Researcher: What is the target, and where does the binder sit on it?

Modeller: It is a DUF636 domain-containing protein from Colletotrichum. The site combines strands bearing mostly nonpolar side chains with neighbouring loops that offer arginines, exposed backbone and further nonpolar groups. Every structure and binding effect here is computed rather than measured.

Researcher: The target sequence is: MADSITIKAQCLCKEHMFSASLAESALPLRAVCCHCTSCRRVTGSLYSSCAPWPNPSEDLSGLDKYSYSRHTDIFFCGGCSSKLFCRVVSTLGPAVYVVTGALENTPGLVEYSSHMFVGDTVDGGASVWLPPAKRWNGGRGSQELSLESSPASKGLLSASPPAGARASPSATPFHCHCRGVHLSLRSAADLKADPAEVSTTSCINPQSLKFKASADSCDSCRLTFGSDVNAWAFAPLTHIGFDVAGNSSPGLPEFPRSLAALRGAVTATRNRDARLGTLAVYDSSPDVERYFCSRCAANVFYAVRDRDGMVDIAVGLLHHPNGARAEGLLAWSYGKVGWDVDAAGGWREGIVTSVKSLSSEWMTPVREGQHIG

The starting minibinder, 73 residues long, is: MGLVEIFEEYPDVQDGGVEETLSEMKSAETEEDLMEEIHEFLMHLDSDDEEFLRKLDEFLKSLMEEFRKRMAA

Structure prediction before any mutation:
Amino acid sequence: MADSITIKAQCLCKEHMFSASLAESALPLRAVCCHCTSCRRVTGSLYSSCAPWPNPSEDLSGLDKYSYSRHTDIFFCGGCSSKLFCRVVSTLGPAVYVVTGALENTPGLVEYSSHMFVGDTVDGGASVWLPPAKRWNGGRGSQELSLESSPASKGLLSASPPAGARASPSATPFHCHCRGVHLSLRSAADLKADPAEVSTTSCINPQSLKFKASADSCDSCRLTFGSDVNAWAFAPLTHIGFDVAGNSSPGLPEFPRSLAALRGAVTATRNRDARLGTLAVYDSSPDVERYFCSRCAANVFYAVRDRDGMVDIAVGLLHHPNGARAEGLLAWSYGKVGWDVDAAGGWREGIVTSVKSLSSEWMTPVREGQHIG
Amino acid sequence: MGLVEIFEEYPDVQDGGVEETLSEMKSAETEEDLMEEIHEFLMHLDSDDEEFLRKLDEFLKSLMEEFRKRMAA
Repeated sequence: MADSITIKAQCLCKEHMFSASLAESALPLRAVCCHCTSCRRVTGSLYSSCAPWPNPSEDLSGLDKYSYSRHTDIFFCGGCSSKLFCRVVSTLGPAVYVVTGALENTPGLVEYSSHMFVGDTVDGGASVWLPPAKRWNGGRGSQELSLESSPASKGLLSASPPAGARASPSATPFHCHCRGVHLSLRSAADLKADPAEVSTTSCINPQSLKFKASADSCDSCRLTFGSDVNAWAFAPLTHIGFDVAGNSSPGLPEFPRSLAALRGAVTATRNRDARLGTLAVYDSSPDVERYFCSRCAANVFYAVRDRDGMVDIAVGLLHHPNGARAEGLLAWSYGKVGWDVDAAGGWREGIVTSVKSLSSEWMTPVREGQHIG
Repeated sequence: MGLVEIFEEYPDVQDGGVEETLSEMKSAETEEDLMEEIHEFLMHLDSDDEEFLRKLDEFLKSLMEEFRKRMAA
């Protein structure tokens, strides 16, 4: 009793709240970060982050369940998409893990202990910016990877962005793990997509012809992704399509071109376009809509009513040949993490500080320090 | 059949360093530590191949039996 602490996990909409007791001497909780393709597709994040939950018999029956594999179920709030737990079951018995994004920002609560499957990212993914811990090519104990000063072949980490990255293919597919959401993003260099529109200039870096992307640590994002620092790519709706090339099918409507049309299409109860699949929406606030896969809970879009004609795309869904950070497609805002005030004063502050500090080394110095990634 | 041999038969399943994983499992000092290694391994395993999964389940069961025999000696 005297040496106990209560830890709490919750979804964004607060319909599901959990608590457990553990010995204070068991802190920090040691989180394992996985960077594999499947973890990126099932969350929408660049990594998953999970820690052991003290109660392996926790009653998860009120949550929606996604059967990730025979041994692993993922549990989430079906209303707001927030991932909360995974349960690993074998013939030897179960274990429950909490996603660290669901946890309160208590000082000293969590520490990242390792980065697994970094080799599956091609470019090192988010692991190059996250707090230093052992980076494994595969599972724990596999080949340890180290940073290098320049981009290298698969399995090697880069300490700097790729030099001379070229424009991406004409379209980049993106989908959640279960493929209930499966869409494509046309190249930012596609001149047929309204280059003079306000949404285009807000989303696309005019020098690199890449979509702008940024890291984010707001409480709503960590709660819905289940990871503590997440990434968004900004895209005009006119660049999103249903097919691999981003073009509409003959005789069928194009992907919606306004936020009202997108919401109307996603929530339609009659004649809903089957190509929208499992795409669902949660009203996060009067001005904010969050789109997710209703089957596997992957985050897909973030939409703000004041920014009509565009969405943020969860970067973890993108299939790009350059790797998880998609540096040939995305112009990252290096050295910054959006809404970092939400991480202040607690265990996440160090995560955010690491991302800002390490990614700032990727900025190219110019007069007054302004530059584009 | 051993873990390495199982993954060699199913090359489409990402192994992530199966030799090192097996070494960590075999060096566990308590049943609790072994269970943690197994659960961490299984948490990120992504396959729906029924024959692979069946062989894996058989391997894990055998591994735990051998561990328990070693601890009893």

How do they meet?

Modeller: The binder's third helix lies across the strands, against target V88, Y97 and M116. Its second helix and the preceding loop meet target F117 and the loop from G139 to S142. Its fourth helix reaches target R70 and L92. Each variant is compared with the parent sequence, meaning the best design so far.

Researcher: What happens with H39A and M71K together?

Modeller: Predicted binding is about unchanged. In the third helix, binder H39 rests against target V88, A95 and Y97 and hydrogen-bonds to the backbone of G93. Alanine keeps only the V88 contact. Binder position 71, in the fourth helix, has no lasting contact as methionine or lysine. The histidine's extra contacts seem dispensable, unless the replacements offset each other. Neither is kept.

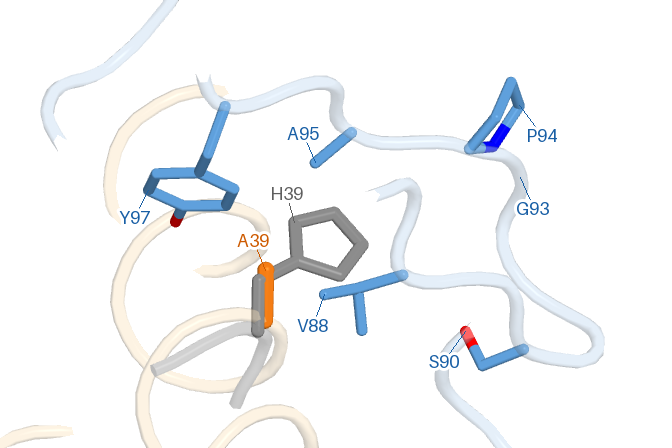
H39A is shown near target V88, G93, A95 and Y97, with the old side chain gray, the new one orange and target residues blue. Throughout, dashed lines are the polar contacts of just the one model drawn; the text goes by what most predictions agree on, which may be fewer bonds.

Researcher: What about K61I, in the fourth helix?

Modeller: It is expected to help. The lysine only grazes target T91, while isoleucine grazes both T91 and L92. Elsewhere, binder Q14 loses contact with target F117. A nonpolar side chain may suit the neighbourhood of that leucine better than a charge, though such light contacts explain little. This becomes the parent sequence.

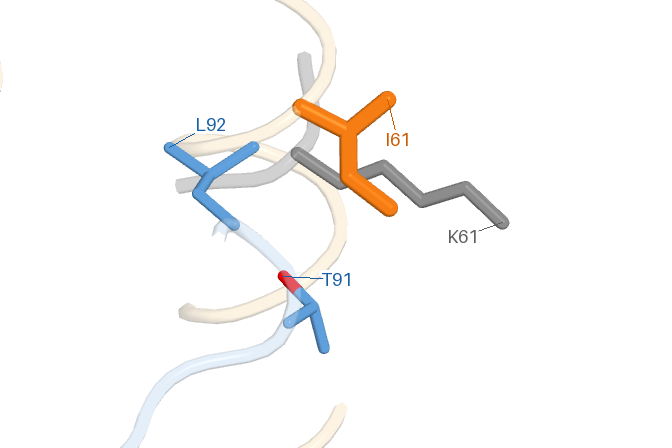
K61I is shown beside target T91 and L92.

Researcher: And L42S, D46L and D57L in one variant?

Modeller: That comes out far behind in the prediction. In the parent sequence, third-helix L42 lies against target H71 and S90, loop residue D46 brushes target S38 and S69, and fourth-helix D57 meets target T91. The variant cannot be placed reliably, so its contacts are unknown. Trading leucine for a small polar serine plausibly removes useful packing, but any of the replacements could be responsible. All are dropped.

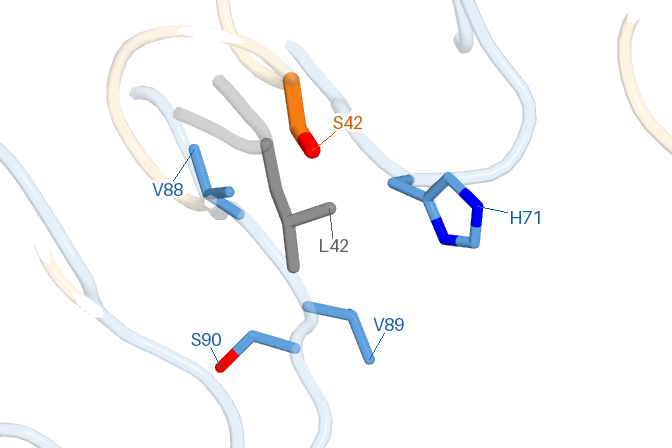
L42S is shown with target H71, V88, V89 and S90.

Researcher: How does the combination of G16T, M35W and D57Y fare?

Modeller: It is expected to hurt badly. Beforehand, the backbone of binder loop residue G16 hydrogen-bonds to that of target G139, third-helix M35 touches target L92, and binder D57 touches target T91. Afterwards there is no trustworthy binding arrangement to inspect. Threonine may restrict the loop, or the aromatic rings may crowd the target. This variant and the previous one both replace binder D57, which is suggestive but does not isolate it. The parent sequence stays.

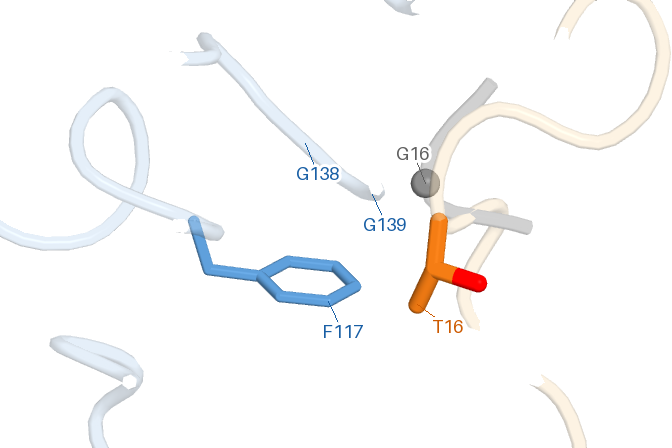
G16T is shown near target F117, G138 and G139, with the variant laid onto the earlier design's pose.

Researcher: What does E36T do alone?

Modeller: The prediction puts it level with the parent sequence. Glutamate and threonine at this third-helix position both just skim target Y97, so the charge seems to contribute little. Binder E40 also loses its packing against target M116, at no evident cost. The replacement is not carried forward.

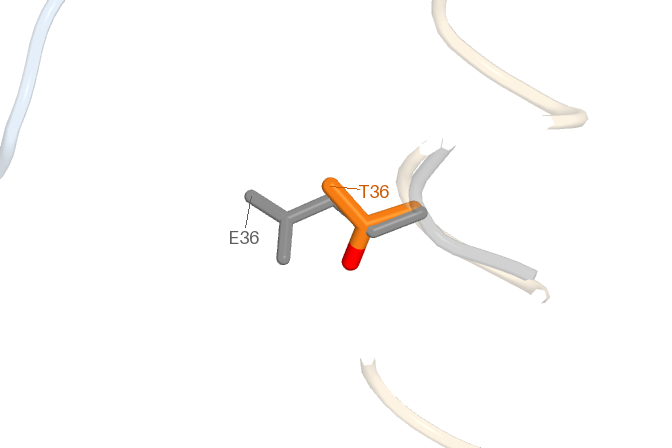
E36T is shown with no target residue close enough to be drawn.

Researcher: And L53E, in the fourth helix?

Modeller: This one comes out ahead in the prediction. Leucine leans on target R70. Glutamate keeps that contact, extends to target H71 and hydrogen-bonds with it. A carboxylate probably suits this polar, basic patch because it can accept hydrogen bonds, which leucine's side chain cannot. Elsewhere, binder Q14 regains target F117 and binder L60 meets target L92, while binder L45 loses a backbone hydrogen bond to target S69. L53E joins K61I in the parent sequence.

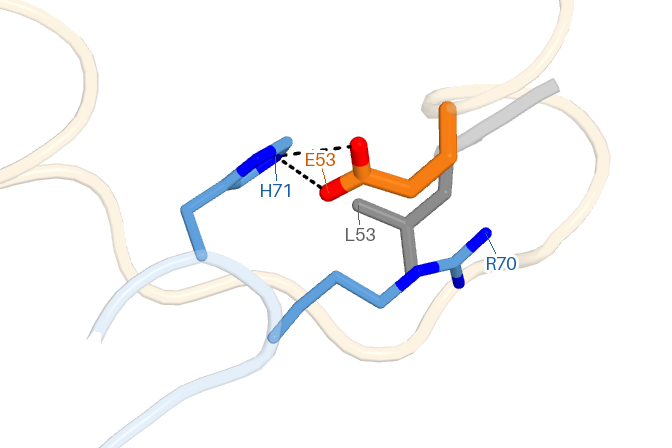
L53E is shown beside target R70 and H71.

Researcher: What is the effect of H39Y?

Modeller: It is expected to make no real difference. Tyrosine preserves the histidine's contacts with target V88, P94, A95 and Y97 and the hydrogen bond to G93, and adds packing against that glycine. Binder Q14 loses target F117, and binder E24 loses its salt bridge to target R140. Alongside the earlier alanine variant, this suggests that binder position 39 tolerates quite different sizes. Histidine stays.

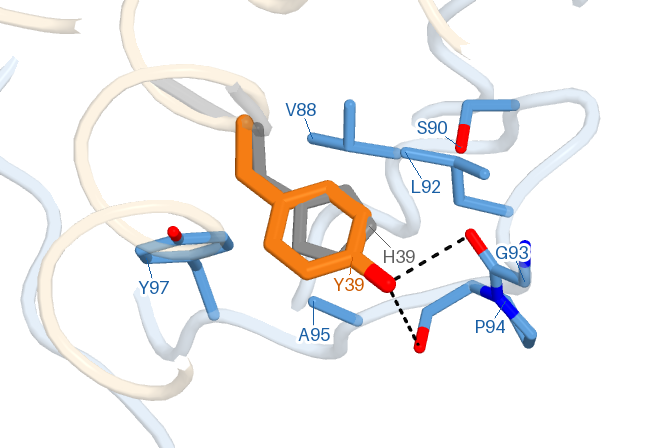
H39Y is shown among target V88, G93, P94, A95 and Y97.

Researcher: How about E24A, in the second helix?

Modeller: Predicted binding holds about steady. Glutamate forms a salt bridge with target R140, whereas alanine makes no persistent contact. Exposed salt bridges often gain little over contact with water, and binder E37 and E40 also pair with this arginine, which may explain the indifference. The parent sequence is unchanged.

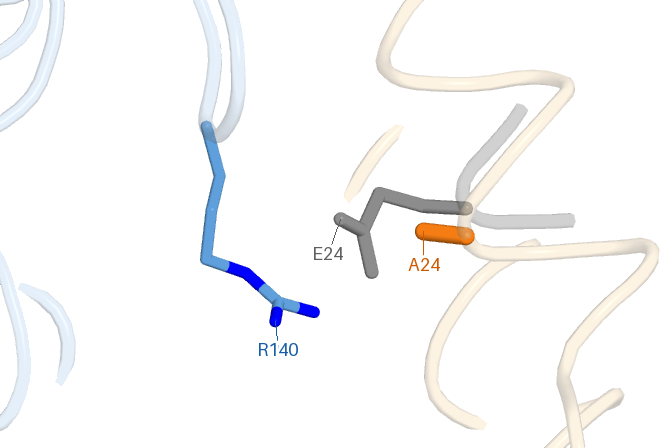
E24A is shown beside target R140.

Researcher: What comes of G17T, I38W and E40I together?

Modeller: They are expected to hurt. Binder loop residue G17 brushes target S142, while threonine settles against target G139 and R140. In the third helix, I38W trades a faint contact with target L92 for one with S90. E40I keeps contact with target M116 but gives up the salt bridge to R140.

Binder E53 gains a salt bridge to target R70 but stops packing against H71. The hydrogen bond from binder G16 to target G139 also goes, as does the bridge from binder E24 to target R140. The binder may sit differently, but no single replacement can be blamed. None is kept.

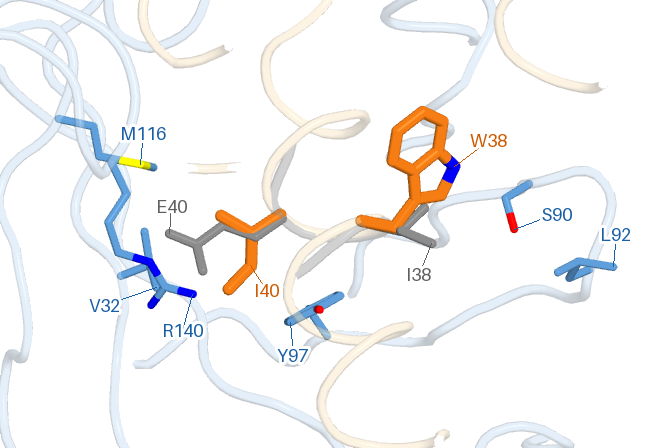
E40I and I38W are shown with target V32, S90, L92, Y97, M116 and R140.

Researcher: And I38A by itself?

Modeller: It comes out behind in the prediction. Isoleucine and alanine both only graze target L92, so the local contact does not explain this. Farther away, the same losses recur: binder G16 with target G139, binder E24 with target R140, and the packing of binder E53 against target H71. Isoleucine may help seat the binder's helices, with alanine too small and tryptophan perhaps too large, though tryptophan appears only alongside other replacements. Isoleucine stays.

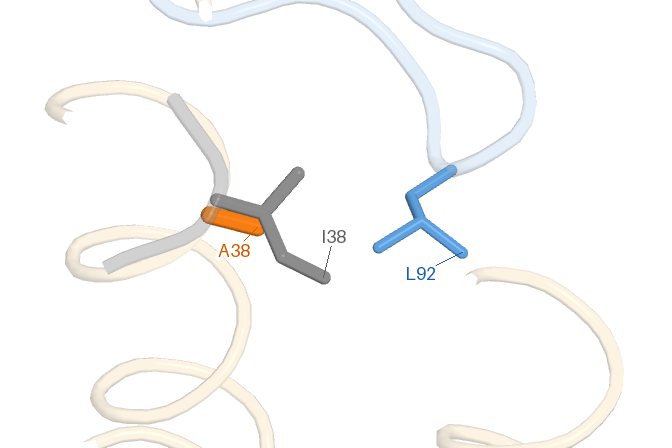
I38A is shown near target L92.

Researcher: What about D15Y with E37I?

Modeller: The pair is expected to help. Binder loop residue D15 has no stable contact, but tyrosine lies against target F117 and G139, and its backbone hydrogen-bonds to that of G139. Binder Q14 gives up its own contact with that phenylalanine. In the third helix, E37I removes a salt bridge to target R140 and leaves no steady contact. An aromatic ring beside phenylalanine is an appealing explanation, but neither replacement is isolated. Both enter the parent sequence.

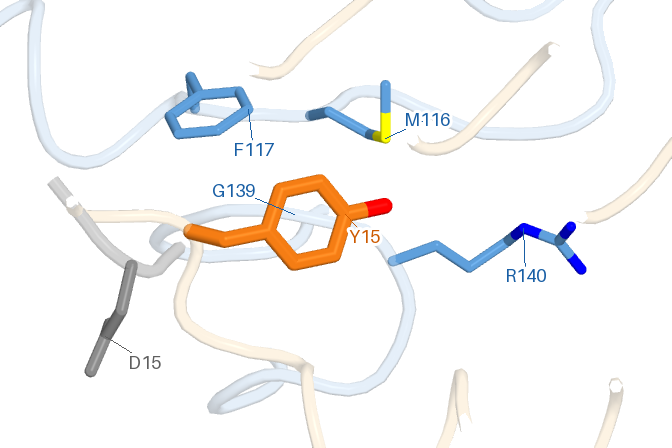
D15Y is shown with target M116, F117, G139 and R140.

Researcher: How does E24L compare?

Modeller: It comes out about even in the prediction. The salt bridge to target R140 gives way to leucine packing against the same arginine. As with alanine, a charge here appears unnecessary. The parent sequence keeps glutamate.

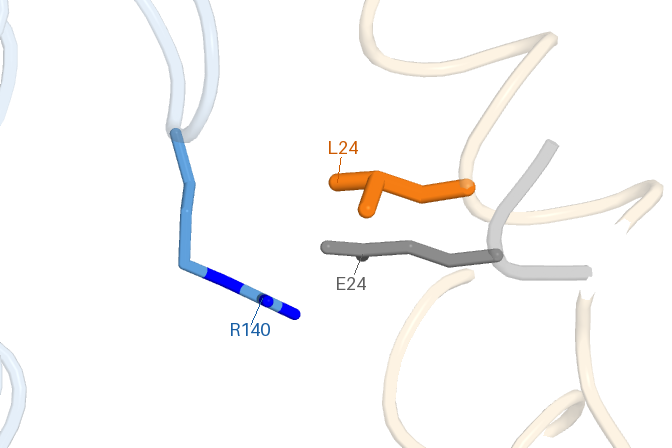
E24L is shown next to target R140.

Researcher: And G16S, H39M and E40Y together?

Modeller: That variant comes out ahead in the prediction. In this parent sequence, binder G16 only skims target G139, G141 and S142, whereas serine makes a backbone-to-backbone hydrogen bond with G139. H39M retains packing against target V88, A95 and Y97 but loses the hydrogen bond to G93. E40Y exchanges the salt bridge to target R140 for contacts with target V32 and Y97 and a hydrogen bond to the backbone of target C50.

Binder I38 now rests against target L92, and binder M43 gains contact with target C86 and a backbone hydrogen bond to target T72. Tyrosine plausibly suits the strands by covering nonpolar surface while offering a hydroxyl, but the credit belongs to the set. All three are kept.

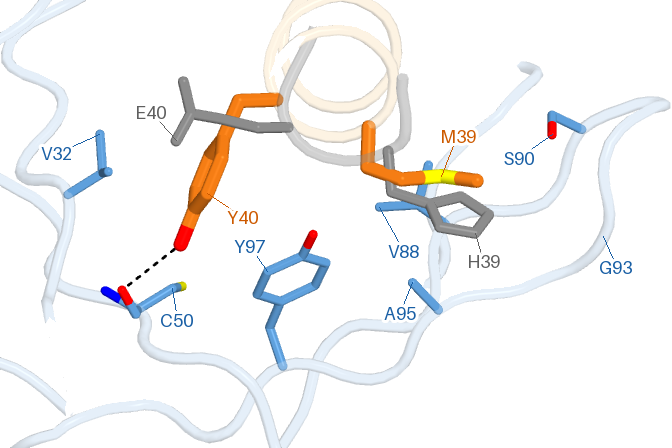
H39M and E40Y are shown with target V32, C50, V88, G93, A95 and Y97.

Researcher: Which design is best overall?

Modeller: That last variant, which carries D15Y, G16S, E37I, H39M, E40Y, L53E and K61I. It comes out far ahead of the start in the prediction, with a confidently modelled interface.

Its sequence is: MGLVEIFEEYPDVQYSGVEETLSEMKSAETEEDLMEIIMYFLMHLDSDDEEFERKLDEFLISLMEEFRKRMAA

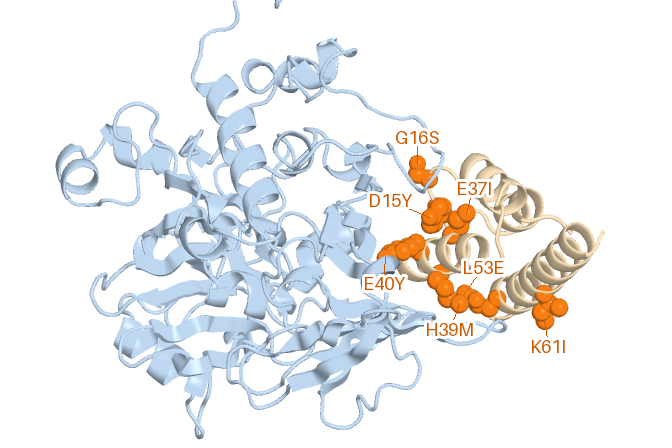
The whole final complex is shown with the target pale blue, the binder pale orange and side chains that differ from the start as orange spheres.

Researcher: What does this target want from a binder?

Modeller: The predictions favor a largely nonpolar third helix across the strands, with binder M39, Y40, L42 and M43 covering the area around target V88 and Y97, and binder H44 meeting target M116 and F117. Around target L92 and T91, they favor nonpolar side chains such as binder M35, I38, L60, I61 and M64. Beside target R70 and H71, they prefer glutamate to leucine at binder position 53. The favored loop has an aromatic Y15 against target F117, and S16 offering its backbone to target G139. Of the replacements kept, only K61I and L53E are supported individually.

Binder positions 24, 36 and 39 look tolerant, and no single salt bridge to target R140 appears essential. The predictions argue against shrinking binder I38 to alanine and against combining G17T, I38W and E40I. They argue most strongly against the sets that put a bulky residue at binder position 57 alongside L42S and D46L, or alongside G16T and M35W.